Side-chain swaps in a minibinder against GrpE

The target is the bacterial protein GrpE: MLSNKSGLWKSAEMTRKETLYGMKHTDRKEEETIVPESSEEQIQKIAEGEAGAGDDRESLKAELELKEKEVAENYDNYLRALADLENYKKRASREKSDLIKFGNENLLRDILPIMDSLDRALETAIKSNDFDSFREGLKLVRDQLLCCLEKYGVEPIPACGQDFDPHVHEAMLEVESDQHEDRKVVDEYERGYLLKGRLLRPSKVSVCKRREK

The starting minibinder is: SNPDFIEEAMEEYEEIKEEGLSPEEIYEKLKKEKEELIEELEEDGLEELAEFVRENGDLALELIKKKPSKGAIMFFLFIMKLFKALGEKIKNH

Predicted structure:
């Protein structure tokens, strides 16, 4: 909460507001009334006993009531301003936290096609003994890049052999299987990824369809 | 469409074969390509990528120095294409 000494209680600002809420509430219960008493009443009686003094006293009471209303209104405006500031600070703090948490999402998503090209190269390279050094080198590079991505909170989504989950998998086609398995993921065509638990993109997969009959 | 680094590497490999370079000329050409990419990445402030290029490029160049096999040359060319593409994605973002 910001006390801003803030200026809103400065006398200059109170003066500016008198004309806006000029009138007020008033009165008595008050009465018109007259009350004698000990010392305070003596002072009041002296003022009332003078010609025109009742008008001056009544004018001062009206001015006091107007100032009291102005003070109450200013305090209410101050409390509203404090509440608005607190709500703004809460919202700004949450927006900042979200930016820190997910600020790199678009860049990380744009890097995923490069990971796809590496995965495709590894699949192509497994066919030949003449490429053993190529395949092993590519595996090292892939692991280095995955480790780097994991430092930023990016995790691959497991797919082959898993139960199909539409929250993280996208079925591109169904494959008939002679095995009597439930809807399992059979092939992965594009690896899915999460960023700190939020889906960057789903895995694109094929799903086993049980044979009818 | 996703980049196809194997196709790009194979295209450059065939160009190297057509030039008729000696094994020593191939090694020096590829070493220069590595050093140029490293310098480019460092100028862009991408020091972690430059170190990946250095480490993996040196590994591939040692294999090429012993025997400039298709596999060793293809591995080198592939990682140059891959890390250059990564550097461009990061730089342009």
């Amino acid at each position: 909460m910001l006390s801003n000494k803030s200026g809103l209680w400065k006398s200059a600002e109170m003066t500016r507001k008198e004309t806006l809420y000029g009138m007020k509430h008033t009165d008595r219960k008050e009465e018109e009334t007259i009350v004698p008493e000990s010392s305070e009443e003596q002072i009041q009686k002296i003022a009332e006993g003078e010609a025109g003094a009742g008008d001056d006293r009544e004018s001062l009471k009206a001015e006091l009531e107007l100032k009291e209303k102005e003070v109450a209104e200013n305090y209410d405006n101050y409390l509203r301003a404090l509440a608005d500031l607190e709500n703004y600070k809460k919202r700004a703090s949450r927006e900042k936290s979200d930016l820190i948490k997910f600020g790199n999402e678009n860049l990380l998503r744009d890097i995923l096609p490069i990971m796809d090209s590496l995965d495709r190269a590894l699949e192509t390279a497994i066919k030949s003994n003449d490429f053993d050094s190529f395949r092993e080198g590519l595996k090292l590079v892939r692991d280095q890049l995955l480790c780097c991505l994991e430092k930023y909170g990016v995790e691959p989504i497991p797919a082959c052999g898993q139960d199909f989950d539409p929250h993280v998998h996208e079925a591109m086609l169904e494959v008939e299987s002679d095995q009597h398995e439930d809807r399992k993921v059979v092939d992965e065509y594009e690896r899915g990824y999460l960023l700190k638990g939020r889906l960057l993109r789903p895995s694109k997969v094929s799903v086993c369809k049980r044979r009818e009959k | 469409s996703n980049p196809d680094f194997i196709e790009e590497a194979m295209e450059e490999y065939e160009e190297i074969k057509e030039e008729g370079l000696s094994p020593e000329e191939i090694y020096e050409k590829l070493k220069k390509e590595k050093e140029e990419l490293i310098e480019e990445l460092e100028e862009d402030g991408l020091e972690e990528l430059a170190e990946f290029v250095r480490e993996n490029g040196d590994l591939a160049l040692e294999l090429i120095k012993k025997k400039p096999s298709k596999g060793a040359i293809m591995f080198f060319l592939f990682i140059m294409k891959l890390f250059k593409a990564l550097g461009e994605k990061i730089k342009n973002h």

Every structure and binding effect described here is a computer prediction, not a measurement.

The first variant, F75S, ranks far lower than the starting design. In helix 4 of the binder, Phe75 lies against the target's Phe134, Gly137, Leu138 and Val141. With serine there, no reliable binding mode emerges, probably because a small polar side chain cannot cover this hydrophobic patch.

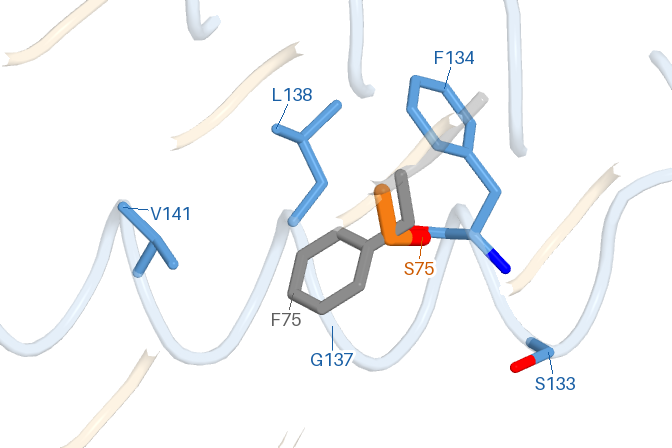
F75S near GrpE's Phe134, Gly137, Leu138 and Val141, with the old side chain gray, the new one orange and target residues blue. Each close-up shows one of several predicted models, with close polar atoms joined by dashes; the text counts only contacts that most of the models share.

Together, L59F and G71F are predicted to destabilize the complex severely. The binder's Leu59, in helix 3, grazes target Leu140, while Gly71, in helix 4, skims GrpE's Asp130, Ser133 and Phe134. With both rings added, the binder's placement becomes uncertain. Crowding is plausible, but this pair cannot show which swap is responsible.

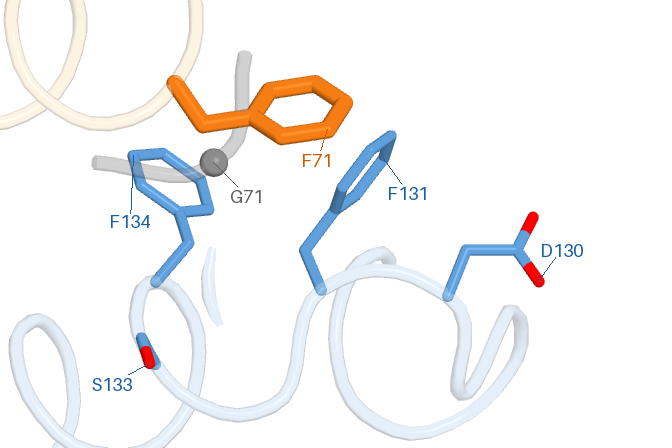
G71F beside the target's Asp130, Phe131, Ser133 and Phe134.

M74Y is predicted to strengthen binding, and this variant becomes the parent sequence. Met74, in the binder's helix 4, contacts target Phe134, whereas tyrosine reaches both Phe131 and Phe134. An aromatic ring may suit these aromatic neighbors, although the binder also shifts on the target, so the gain need not be local.

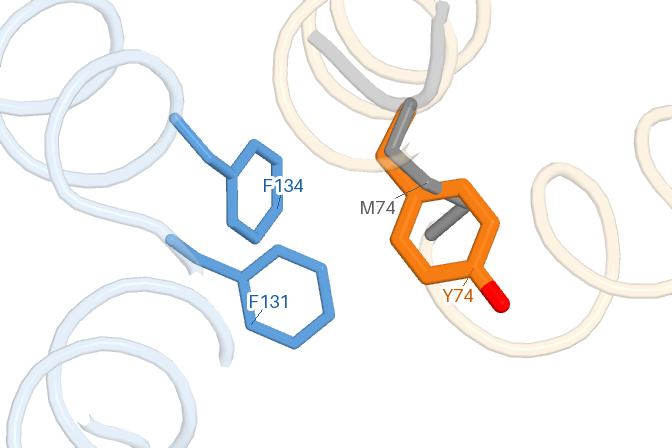
M74Y with GrpE's Phe131 and Phe134.

Combining S1M with P3N gives a variant that ranks far below the parent sequence. In the binder's N-terminal loop, Ser1 has no lasting contact, but Pro3 makes backbone hydrogen bonds to target Ser117 and Arg120. The variant has no dependable docked structure. Position 3 is the likelier cause, though neither swap is tested alone.

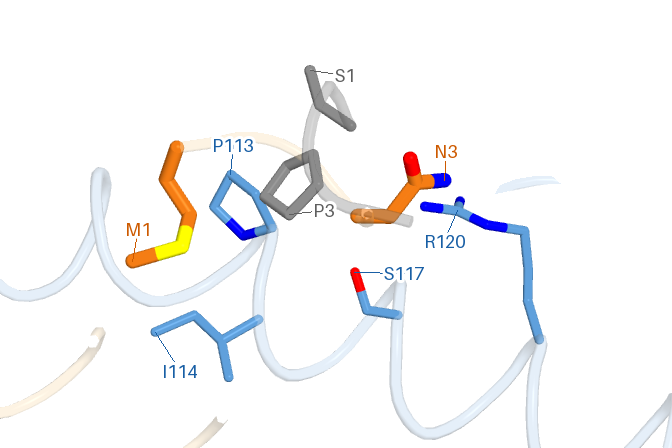
S1M and P3N near target Pro113, Ile114, Ser117 and Arg120.

H93L is predicted to weaken binding sharply. His93, the binder's last residue, rests against the target's Asn106 and Leu107, and with leucine the complex cannot be modelled with confidence. This partly polar site may favor a side chain that can both pack and form hydrogen bonds.

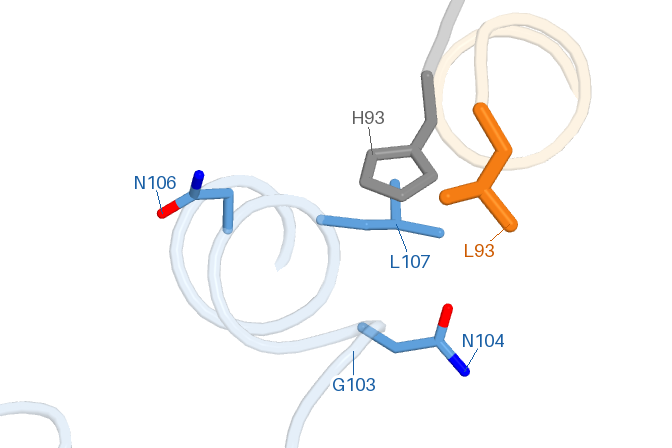
H93L alongside GrpE's Asn106 and Leu107.

The A85I variant ranks much lower than the parent sequence. Ala85, in the binder's helix 4, only brushes target Ile114, and isoleucine leaves the binding mode unresolved. A light contact does not guarantee spare room, and the branched side chain may be too bulky here.

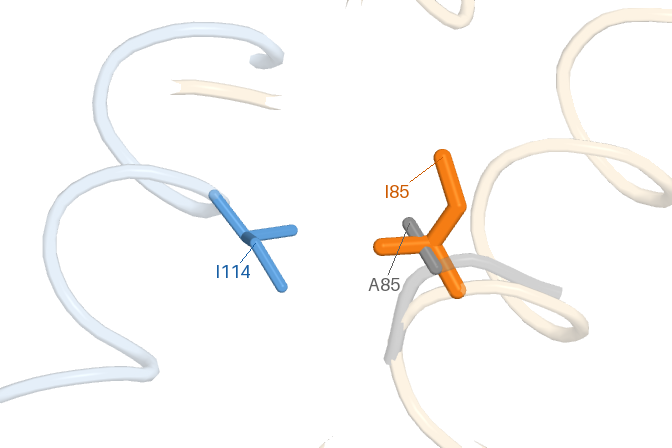
A85I next to target Ile114.

K89V is predicted to stabilize the complex and joins the parent sequence. In helix 4, the binder's Lys89 contacts target Ile114, while valine meets both Ile114 and Asp110. The binder repositions, and its His93 gains a hydrogen bond to target Asp110. A compact nonpolar side chain may let this end of the helix settle more snugly.

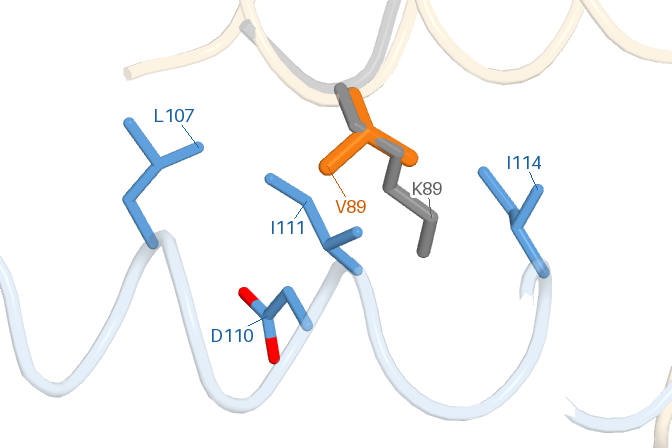
K89V among the target's Leu107, Asp110, Ile111 and Ile114.

On its own, G71F ranks far lower than the new parent sequence. The binder's Gly71 sits just within reach of target Phe131, Ser133 and Phe134, and phenylalanine again yields no credible complex. This swap is thus damaging without L59F, probably because the helix passes too close to GrpE to admit a ring.

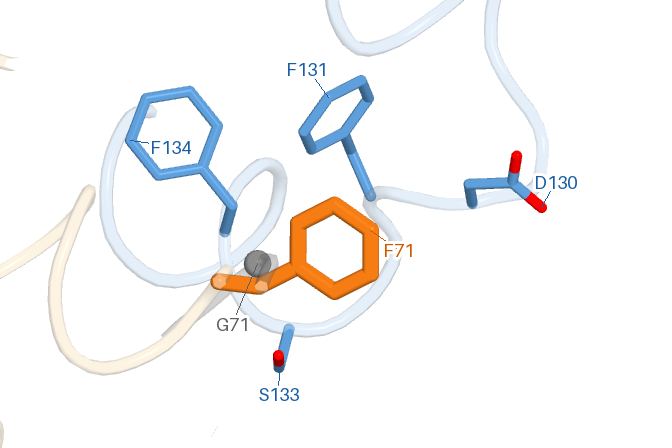
G71F with GrpE's Asp130, Phe131, Ser133 and Phe134.

The swap E48M is predicted to weaken binding. Glu48, in the binder's helix 3, lightly contacts target Cys148 and Lys151. Methionine settles against Cys148, and the binder's Phe5 and Ile90 gain contacts with target Ile114 and Leu107, respectively. Losing a negative charge near the lysine may outweigh this extra packing.

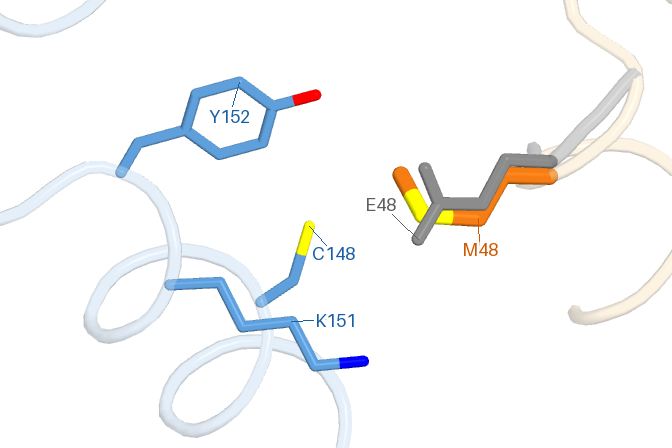
E48M near target Cys148, Lys151 and Tyr152.

With P3S, the design ranks far below the parent sequence. Serine keeps the binder loop's backbone hydrogen bonds to target Ser117 and Arg120, but the neighboring Asn2 loses contact with target Pro113. So modest a change in contacts does not readily explain so large a drop.

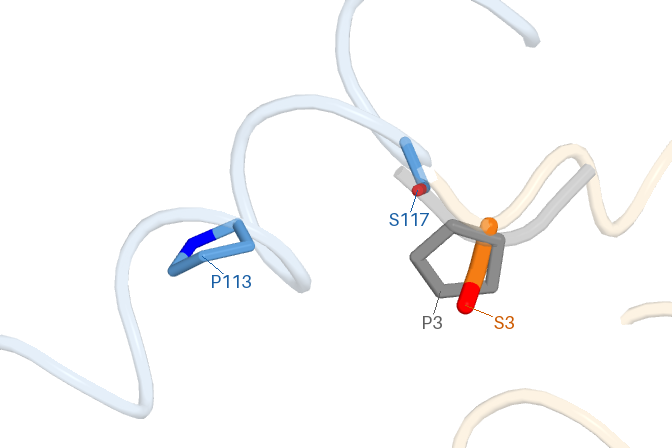
P3S beside GrpE's Pro113 and Ser117.

The variant carrying F52M and S69N ranks higher, and both swaps enter the parent sequence. In the binder's helix 3, Phe52 contacts target Leu145 and Cys148, whereas methionine retains only Cys148. At binder loop position 69, serine grazes target Ser133, and asparagine also brushes Asp130. Elsewhere, the binder's Phe5 gains contact with target Ile114. Neither swap can be credited separately.

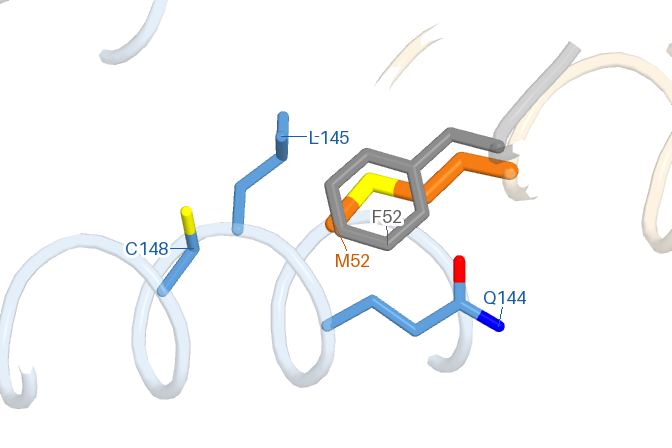
F52M with the target's Gln144, Leu145 and Cys148.

P3D leaves predicted binding essentially unchanged, and the parent sequence keeps proline. Aspartate preserves the backbone hydrogen bond to target Ser117, while the binder's Leu82 loses contact with target Leu118. Proline is evidently not essential in this background, so loop rigidity alone is a poor explanation for the serine result.

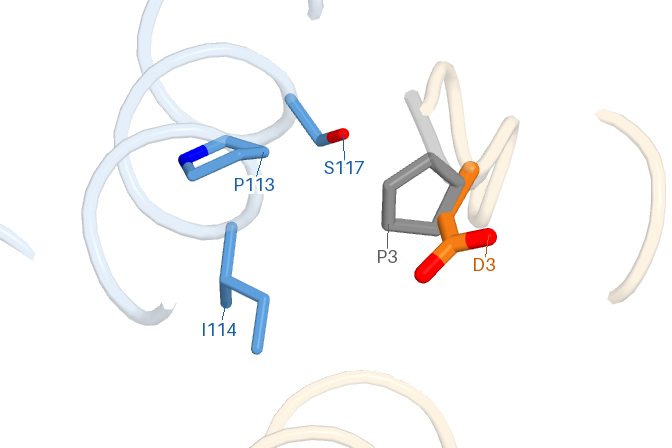
P3D near GrpE's Pro113, Ile114 and Ser117.

F75I is predicted to destabilize the complex greatly. Where the binder's Phe75 spans target Phe134, Gly137, Leu138 and Val141, isoleucine gives no trustworthy arrangement of the two chains. Taken with F75S, this suggests that hydrophobicity is not enough and that the patch favors a broad, flat ring.

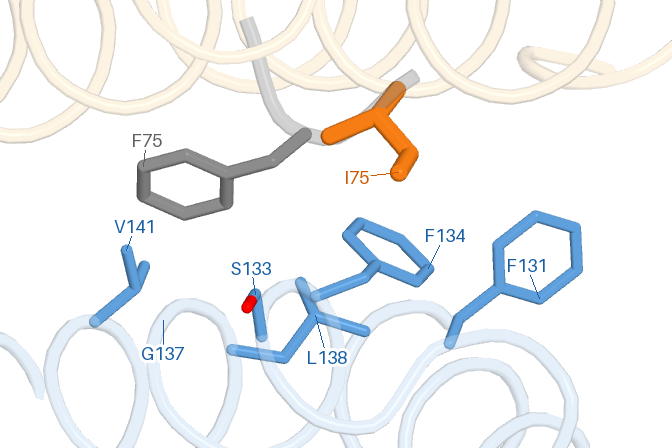
F75I facing target Phe134, Gly137, Leu138 and Val141.

The reversal Y74M ranks about level with the parent sequence, which retains tyrosine. Methionine keeps contact with target Phe134 but gives up Phe131, and the binder's Leu82 parts from target Leu118. Tyrosine's earlier advantage may depend on its background, mattering less once the later swaps are present.

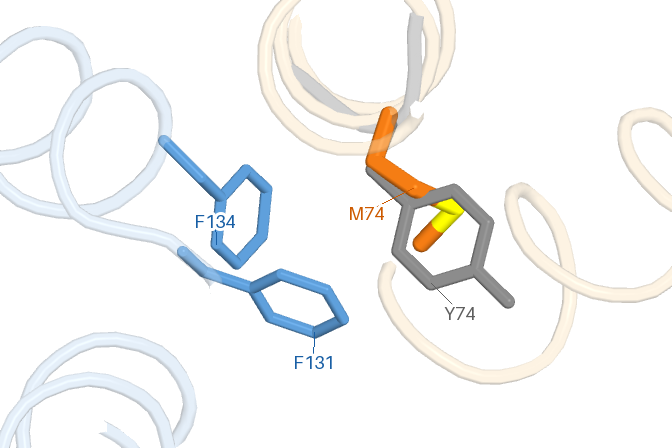
Y74M beside the target's Phe131 and Phe134.

Pairing P3F with I6W makes no appreciable difference to predicted binding, and neither is kept. Phenylalanine in the binder's loop maintains the backbone hydrogen bond to target Ser117, adds one to Arg120, and contacts Pro113 and Ile114. In the binder's helix 1, Ile6 meets target Ala121, while tryptophan also reaches Thr124 and Phe134. The contacts do not explain why this wider footprint brings no gain.

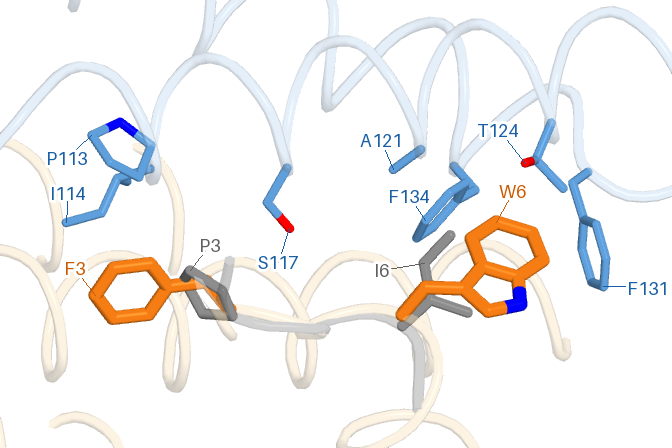
P3F and I6W with GrpE's Pro113, Ile114, Ser117, Ala121, Thr124 and Phe134.

M52Q is predicted to weaken binding drastically. The binder's Met52 lies against target Cys148, but glutamine merely grazes Gln144, and the salt bridge between binder Glu48 and target Lys151 disappears. New contacts from binder Ile6 to target Phe134 and from binder Ala85 to target Ile114 do not compensate. Since phenylalanine and methionine are both accommodated, this position appears to need a nonpolar side chain.

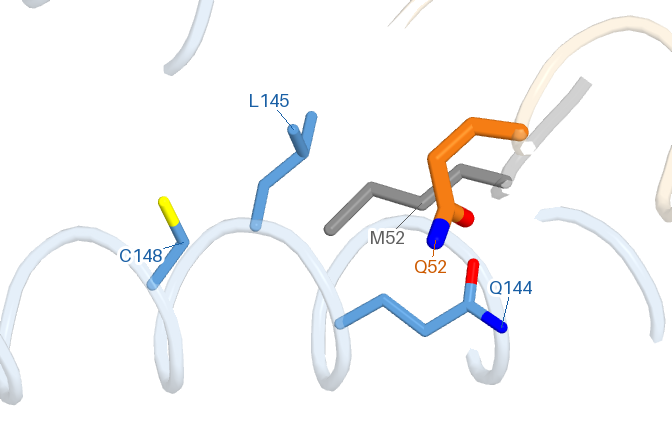
M52Q near target Gln144, Leu145 and Cys148.

E48D ranks about the same as the parent sequence and is not adopted. The binder's Glu48 forms a salt bridge with target Lys151, whereas the shorter aspartate has no persistent partner. Considered alongside E48M, this hints that negative charge or polarity matters more here than the bridge itself.

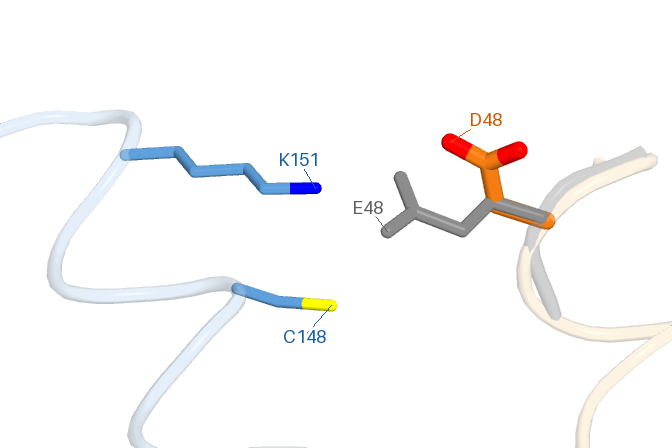
E48D with GrpE's Cys148 and Lys151.

The best design overall carries F52M, S69N, M74Y and K89V, ranks far higher than the start, and has a confidently predicted interface. Its sequence is: SNPDFIEEAMEEYEEIKEEGLSPEEIYEKLKKEKEELIEELEEDGLEELAEMVRENGDLALELIKKKPNKGAIYFFLFIMKLFKALGEVIKNH

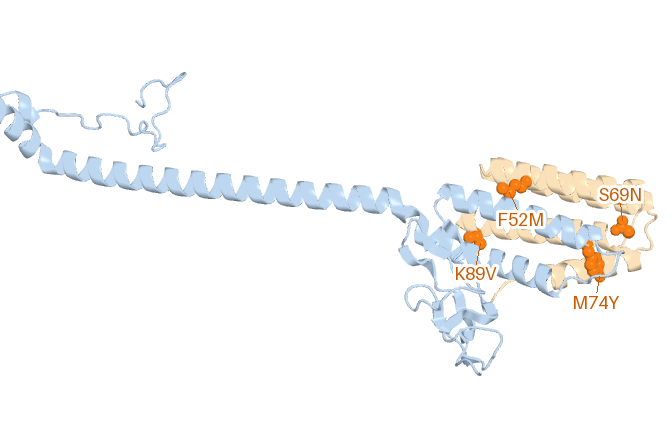
The whole final complex, with GrpE pale blue, the binder pale orange and the side chains that differ from the start as orange spheres.

Against GrpE, the predictions favor a binder built around the hydrophobic face of helix 4. Its aromatic Tyr74, Phe75 and Phe78 gather around target Phe134, while its Leu82, Phe83 and Leu86 cover the target's Ile111, Ile114, Leu118 and Val141. Binder position 75 appears to need its ring, whereas position 74 can also accept methionine. Toward the binder's C terminus, compact Val89 and hydrogen-bonding His93 suit the area around target Asp110.

On binder helix 3, the predictions favor a nonpolar residue at position 52, facing target Cys148, and an acidic one at position 48, near target Lys151. Binder position 3 holds target Ser117 through a backbone hydrogen bond and tolerates several side chains, though not serine. The changes to avoid in the binder are added bulk at Gly71 or Ala85, loss of the Phe75 ring, a polar residue at position 52, and nonpolar replacements for Glu48 or His93.